# Nanobody substitutions at the LprB interface

The target was the putative lipoprotein LprB from Mycobacterium bovis: CSDSGDNKPGATIPSTPANAEGRHGPFFPQCGGVSDQTVTELTRVTGLVNTAKNSVGCQWLAGGGILGPHFSFSWYRGSPIGRERKTEELSRASVEDINIDGHSGFIAIGNEPSLGDSLCEVGIQFSDDFIEWSVSFSQKPFPPPCDIAKELTRQSIANSK

The starting binder was a 120-residue nanobody: QGQLVESGGGLVQPGGSLRLSCADAGDDSIGYYEAWYRQAPGKERELVARIANGGSIIYADFVKGRFTISRDNAKSTLYLQMNSLKPEDTAMYYCARADFRGVKRVNYYWGQGTRVTVSA

Predicted starting complex, target first:
């Protein structure tokens, strides 16, 4: 087992100074290396607009609205995935462990009474970093959101350096 | 989950005015957008206007200066002032909110709606 990012209980050596750098995972290109075309093809939502695109995240919306389908990629450097998982457990219908291409994380499902399981979020840990894909639909019909979130995640992992 | 309550709808003649209100009990300490949507019979729900908690505003093309979105932060109330109403503005009007953390939409919801009917 490697010491990737956690203090061990009962450490026998002086603790790391409070300002020591955490351990970072790989580099993720903008939007996790996923193109607008790929998002459109996987979600089958036409008219998506990439309304934010920067080094730590991207979002896509249909028609510029705030209640339509919403898709996002987030890259959190130096932030423990456990805090995000706890937030998901408070707000989502289910949160389960997942492993994608050898990397551990969570998969969370959101449920709307009129839509069913219309939201899926996958968070994957890389040392002291994590990435998260959020896939949210607002009207039927829609493809299975967790299949999309897992595939987007696989592509981002494959695109990481 | 937040709660939104719309009011101010009614029957009005073409050319008339209405002001819609939306009481918003949601958390003001996080990033959010608020909006008015409408749904006419047989049509999809469509954006009318959006306001960010930083004040940025977007209107749908069909508004053409006739409607004004605003928010009274002290009253936690969103407004839509609708002037020069036309029969095609007849719809159920919904107030809506979406909460964000960074680029992730963490929550979204809308109210029960208030009906606007524009007819002679």
């Amino acid at each position: 087992c490697s010491d990737s990012g956690d203090n061990k209980p009962g450490a026998t050596i002086p603790s790391t100074p409070a300002n020591a750098e955490g351990r970072h995972g790989p580099f993720f290109p903008q939007c996790g290396g996923v193109s607008d075309q790929t998002v459109t093809e996987l979600t089958r939502v036409t008219g998506l607009v990439n309304t934010a695109k920067n080094s730590v995240g991207c979002q896509w919306l249909a028609g510029g609205g705030i209640l339509g389908p919403h898709f996002s990629f987030s890259w959190y450097r130096g932030s423990p995935i456990g805090r995000e998982r706890k937030t998901e457990e408070l707000s989502r219908a289910s949160v389960e462990d997942i492993n994608i291409d050898g990397h551990s994380g969570f998969i969370a499902i959101g449920n709307e009474p009129s839509l069913g399981d219309s939201l899926c979020e996958v968070g994957i840990q890389f040392s002291d970093d994590f990435i998260e894909w959020s896939v949210s639909f607002s009207q039927k019909p829609f493809p299975p959101p967790c299949d999309i979130a897992k595939e987007l995640t696989r592509q981002s992992i494959a695109n990481s350096k | 989950q937040g709660q939104l309550v719309e009011s101010g709808g009614g029957l009005v003649q073409p050319g008339g005015s209405l002001r819609l209100s939306c009481a918003d009990a949601g958390d003001d300490s996080i990033g959010y957008y608020e909006a008015w949507y409408r749904q006419a019979p047989g049509k999809e729900r469509e954006l009318v206007a959006r306001i960010a908690n930083g004040g940025s505003i977007i209107y749908a093309d069909f508004v053409k200066g006739r409607f004004t979105i605003s928010r009274d932060n002290a009253k936690s109330t969103l407004y839509l002032q609708m002037n020069s109403l036309k029969p095609e503005d007849t719809a159920m009007y919904y107030c809506a909110r979406a909460d964000f953390r960074g680029v992730k939409r963490v929550n979204y919801y809308w109210g029960q709606g208030t009906r606007v009917t524009v007819s002679a």

Numbering is sequential along each chain and follows no antibody scheme. All structures and binding effects described here were computed, not measured.

The site on LprB comprised a hydrophobic loop bearing Ile66 and Leu67, a strand surface around Gln59 and His70, and an acidic cluster of Glu84, Glu88, Glu121 and Glu132 near Arg92. The starting nanobody surrounded the loop with CDR and framework side chains. Its CDR3 lay across the strands and presented Arg101 and Lys104 to the glutamates.

## CDR1 at the edge of the site

E34Q was predicted to boost binding over the starting design and became the baseline. Binder residue 34 only grazed target Ile66, whether as glutamate or glutamine, so its contacts did not explain the gain. Shedding a negative charge may have suited a site rich in acidic residues.

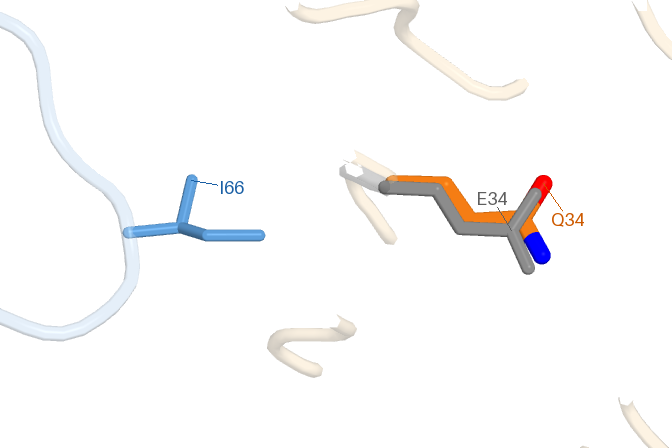
E34Q beside target Ile66, with the old side chain in gray, the new one in orange and the target in blue. Dashes in these pictures mark polar contacts in a single prediction; a bond that most other predictions lack is treated as absent in the text.

With D28T, predicted binding was essentially unchanged, and the substitution was not kept. Neither side chain made a lasting contact with LprB. Removing an acid from CDR1 was evidently not useful at every position.

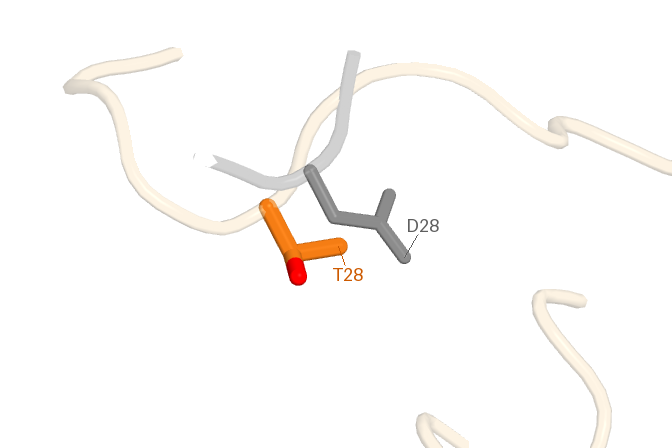
D28T, with no target residue near enough to be drawn.

## CDR3 at the acidic cluster and His70

A96F/R97L/R101N/K104R was a far poorer predicted binder than the baseline. Binder Asn101 rested against target Tyr76 and lacked the salt bridge that arginine had made to Glu84, whereas binder Arg104 still paired with the acidic cluster. Binder Phe96 stayed on target Ile66 and Leu67, and Leu97 gave up a marginal contact with that loop. Nearby, binder Ala35, Tyr37 and Arg50 lost interactions with the loop. Crowding by the phenylalanine and loss of the salt bridge were both plausible causes, but this variant could not separate them.

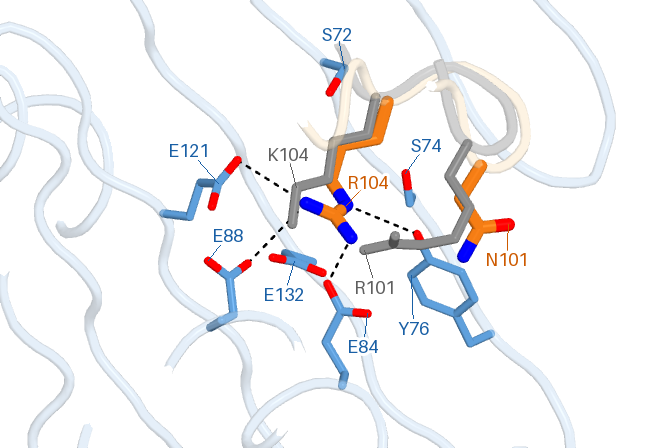
K104R and R101N among target residues including Tyr76, Glu84, Glu88, Glu121 and Glu132.

Y33I/F100Y improved predicted binding, and both substitutions joined E34Q in the baseline. In CDR1, Ile33 packed against target Ile66 as the tyrosine had, now as a pairing of aliphatic side chains. Binder Phe100 had rested on target His70, while Tyr100 only brushed Gln59, Ile66 and His70. Binder Arg50 also lost its packing with target Ile66. These lighter contacts offered no clear reason for the gain, and neither substitution could be credited alone.

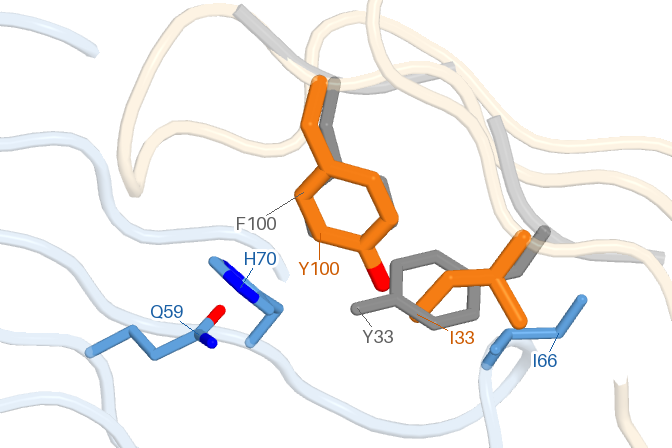
F100Y and Y33I with target Gln59, Ile66 and His70.

## The Arg92 flank and outlying CDR positions

The predicted effect of V106T was negative. The backbone of binder Val106, in CDR3, had formed a hydrogen bond to target Arg92, which Thr106 scarcely reached, although binder Arg50, Ala96 and Tyr100 gained packing elsewhere. Threonine resembles valine in shape but is more polar, and in this sequence it may have altered how the loop sat.

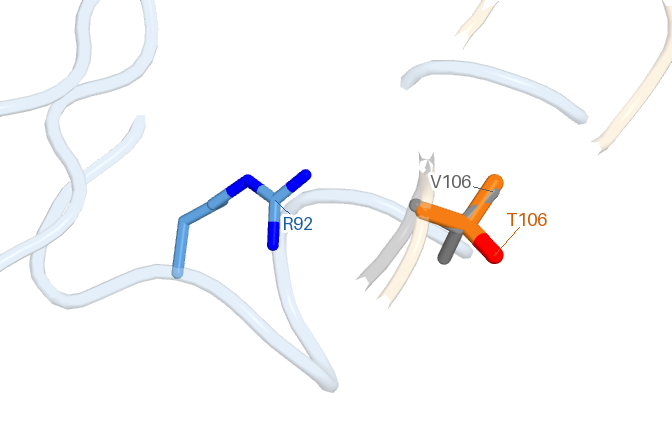
V106T next to target Arg92.

G54D/R101E/V106T/Y108A was predicted to diminish binding and was set aside. Binder Glu101 put a negative charge beside target Glu84, turning a salt bridge into a likely repulsion. Binder Ala108 retained little of the tyrosine's packing on target Leu67, and Asp54 in CDR2, like the glycine before it, had no stable partner. Here binder Thr106 kept the backbone bond to target Arg92, so threonine did not always break it. The charge reversal was a reasonable suspect, though it was not isolated.

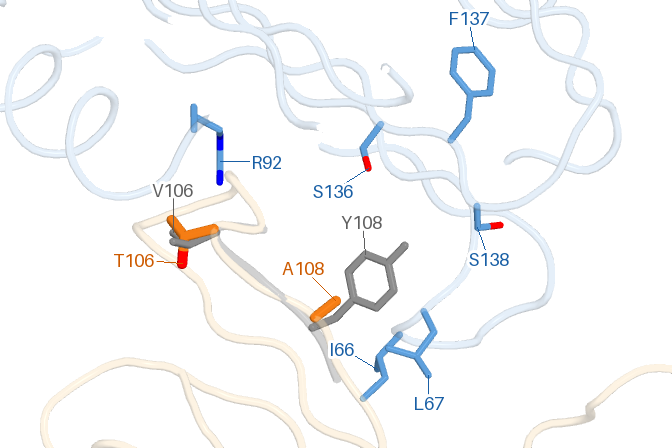
Y108A and V106T with target Ile66, Leu67, Arg92 and Ser136 through Ser138.

I58D left predicted binding about the same, so the baseline stood. This CDR2 position had no persistent contact with LprB before or after the change. New interactions elsewhere, including a backbone hydrogen bond between binder Gly102 and target Lys8, brought no evident benefit.

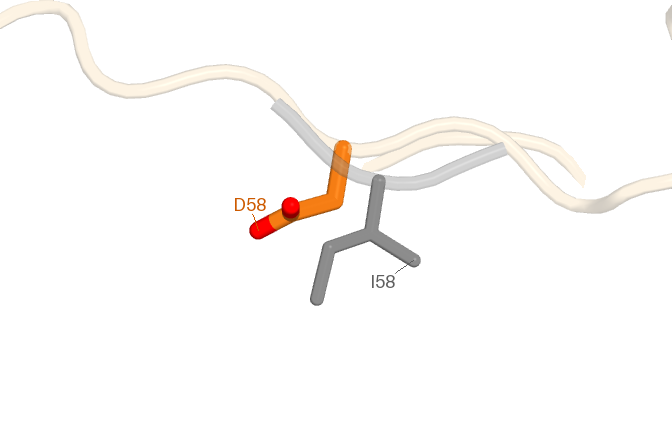
I58D, with no target residue within drawing range.

I30V/I58D/V106T/Y108G was a better predicted binder, and all four substitutions were carried forward. Binder positions 30 and 58 remained off the interface, and Thr106 preserved the backbone bond to target Arg92. Binder Gly108 and Tyr37 gave up packing on target Leu67, while binder Arg50 and Ala96 settled onto target Ile66 and binder Tyr100 onto target His70.

Removing the large ring at position 108 may have let CDR3 seat differently, but that change was never tested alone. I58D had been neutral by itself and V106T unfavorable, which showed that a successful combination can contain substitutions with no individual advantage.

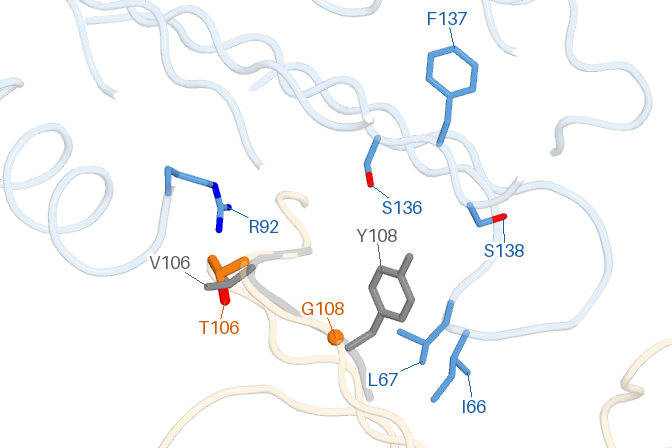
Y108G and V106T with target Ile66, Leu67, Arg92 and Ser136 through Ser138.

## The aromatic and basic residues of CDR3

Q34L/D58N/Y100F/R101E reduced predicted binding relative to this new baseline. Binder Glu101 again faced the like charge of target Glu84 in place of a salt bridge. Binder Phe100 packed against target Gln59, where the tyrosine had used His70, and binder Thr106 lost its bond to target Arg92. Binder position 34 stayed marginal and position 58 stayed out of contact. Repulsion and the relocated ring could both have contributed.

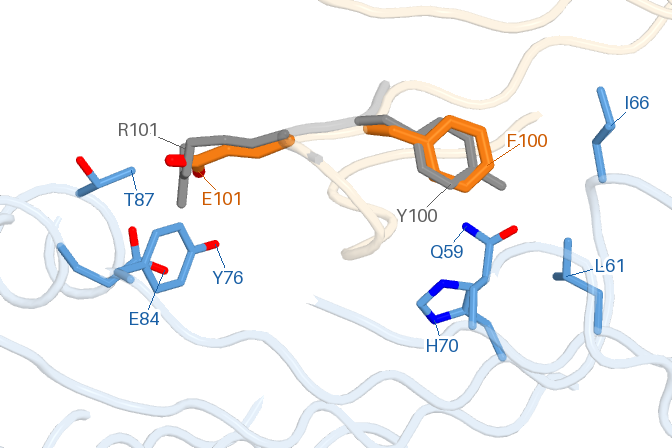
Y100F and R101E with target residues including Gln59, His70, Tyr76 and Glu84.

For K104S/Y109F, the predicted effect was strongly negative. The variant could not be placed reliably on LprB, so its contacts were unknown. In the baseline, binder Lys104 had formed salt bridges with target Glu84, Glu88, Glu121 and Glu132, whereas binder Tyr109 only skimmed target Leu67. A short, neutral serine cannot offset such concentrated negative charge, making the lost lysine a likely cause, although Y109F could not be cleared.

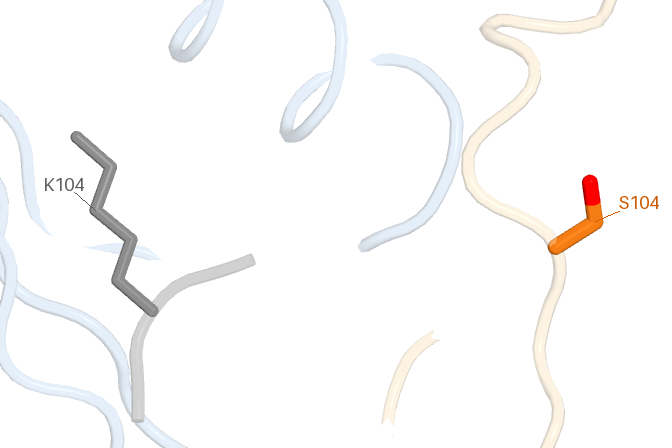
K104S, with the old binder laid onto the new pose and no target residue close enough to show.

Y100N/Y109F was predicted to diminish binding sharply, and it too yielded no dependable binding geometry. Asparagine at binder position 100 removed the ring that had lain against target His70, which may have cost CDR3 a support. Because this variant shared Y109F with the previous one, the missing hydroxyl at binder position 109 could also have mattered in both.

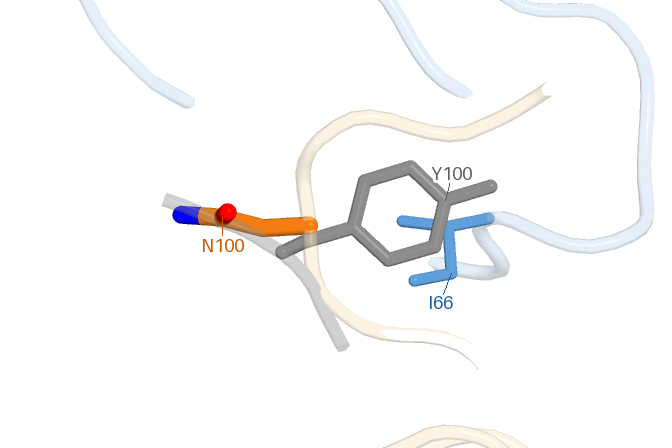
Y100N near target Ile66, with the old binder superimposed on the new pose.

Q34L/Y100F was a much poorer predicted binder, and its placement on the target was uncertain. Both changes removed polar groups from the binder: the amide of Gln34, at the fringe of target Ile66, and the hydroxyl of Tyr100, whose side chain had met target His70. At least one of the original residues appeared important. The same pair had done less harm when accompanied by D58N/R101E, a difference the contacts did not explain.

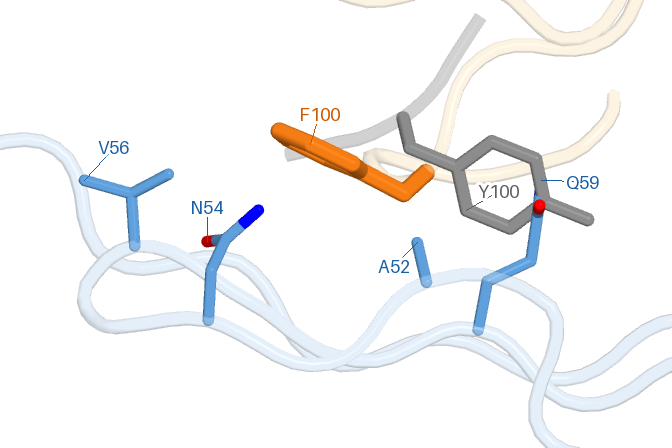
Y100F with target Ala52, Asn54, Val56 and Gln59, the old binder overlaid on the new pose.

Predicted binding was reduced by R101A alone. The salt bridge to target Glu84 disappeared, leaving the alanine in faint contact with target Ala11 and Tyr76. Binder Tyr100 moved from target His70 to Gly10, and binder Thr106 lost its hydrogen bond to target Arg92. This single substitution suggested that Arg101 both complemented the acidic surface and helped position CDR3, consistent with the poorer variants carrying asparagine or glutamate there.

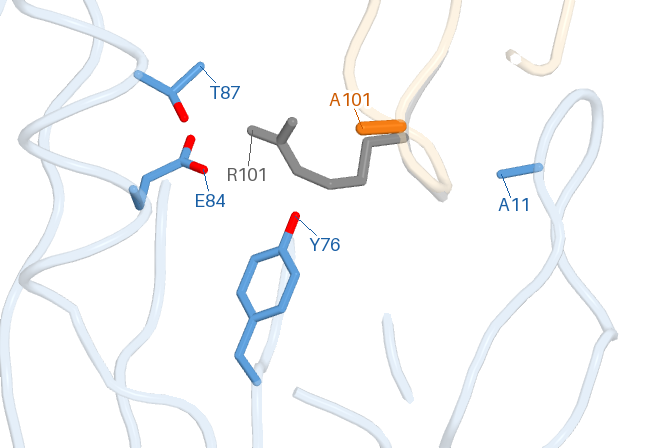
R101A with target Ala11, Tyr76, Glu84 and Thr87.

## Around the Ile66 and Leu67 loop

Q34L/G54D/Y100F/G108A greatly reduced predicted binding. The nanobody shifted on LprB: its Phe100 packed on target Ile66 instead of His70, while its Ala35, Tyr37 and Arg50 lost their interactions with that isoleucine. Framework residues Tyr37 and Arg45 met target Pro113, and binder Leu34, Asp54 and Ala108 had no sustained contacts. Every variant containing Q34L/Y100F had fared worse than the baseline, but the two substitutions were never separated.

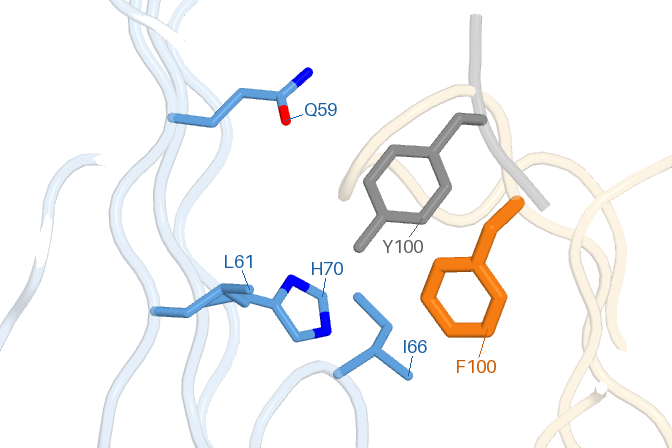
Y100F with target Gln59, Leu61, Ile66 and His70.

A35M/A98M had a large negative predicted effect. Both binder alanines, in CDR1 and CDR3 respectively, had packed against target Ile66. Met35 kept that contact, but Met98 hardly made it. Binder Ile33 and Arg50 came away from target Ile66, and binder Tyr37 lost its hydrogen bond to that residue's backbone. New contacts with target Leu67 did not compensate. The longer side chains probably filled space that the target loop needed.

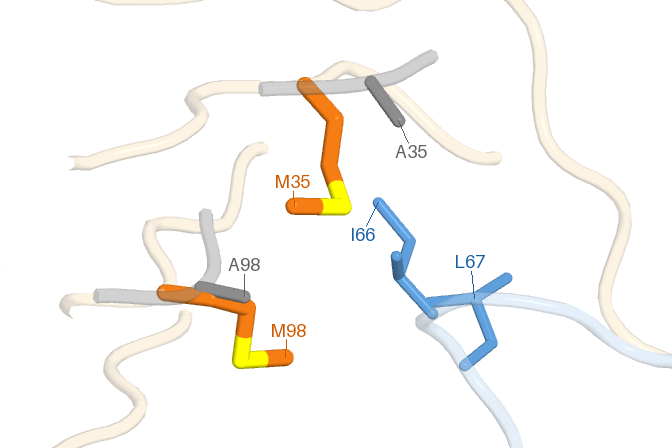
A35M and A98M with target Ile66 and Leu67.

## The whole interface

The best design carried I30V/Y33I/E34Q/I58D/F100Y/V106T/Y108G. It was a far better predicted binder than the starting nanobody, and its interface was modelled with confidence.

Its sequence was: QGQLVESGGGLVQPGGSLRLSCADAGDDSVGYIQAWYRQAPGKERELVARIANGGSIDYADFVKGRFTISRDNAKSTLYLQMNSLKPEDTAMYYCARADYRGVKRTNGYWGQGTRVTVSA

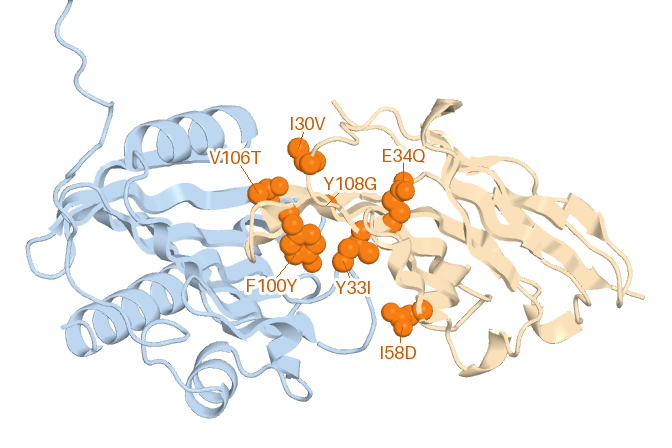
The final complex, with LprB in pale blue, the nanobody in pale orange and side chains that differ from the start as orange spheres.

The predictions favored a binder with a roomy, largely hydrophobic pocket for target Ile66. Binder Ile33 and Arg50 lined it along with small alanines at 35, 96 and 98, while binder Tyr37 hydrogen-bonded to the loop backbone and Trp110 covered target Leu67. On the strands, they favored binder Tyr100 against target His70, in combination with Gln34. Binder Val103 and Arg105, which were never varied, held the strands and loop, and the backbone of binder residue 106 reached target Arg92.

The acidic cluster was best matched by long, positive side chains, namely binder Arg101 and Lys104, with the cleaner evidence at 101. The predictions argued against neutral or acidic residues at 101 and, from combined substitutions only, against serine at 104, bulky replacements for the pocket alanines, the Q34L/Y100F pair and the Y100N/Y109F pair.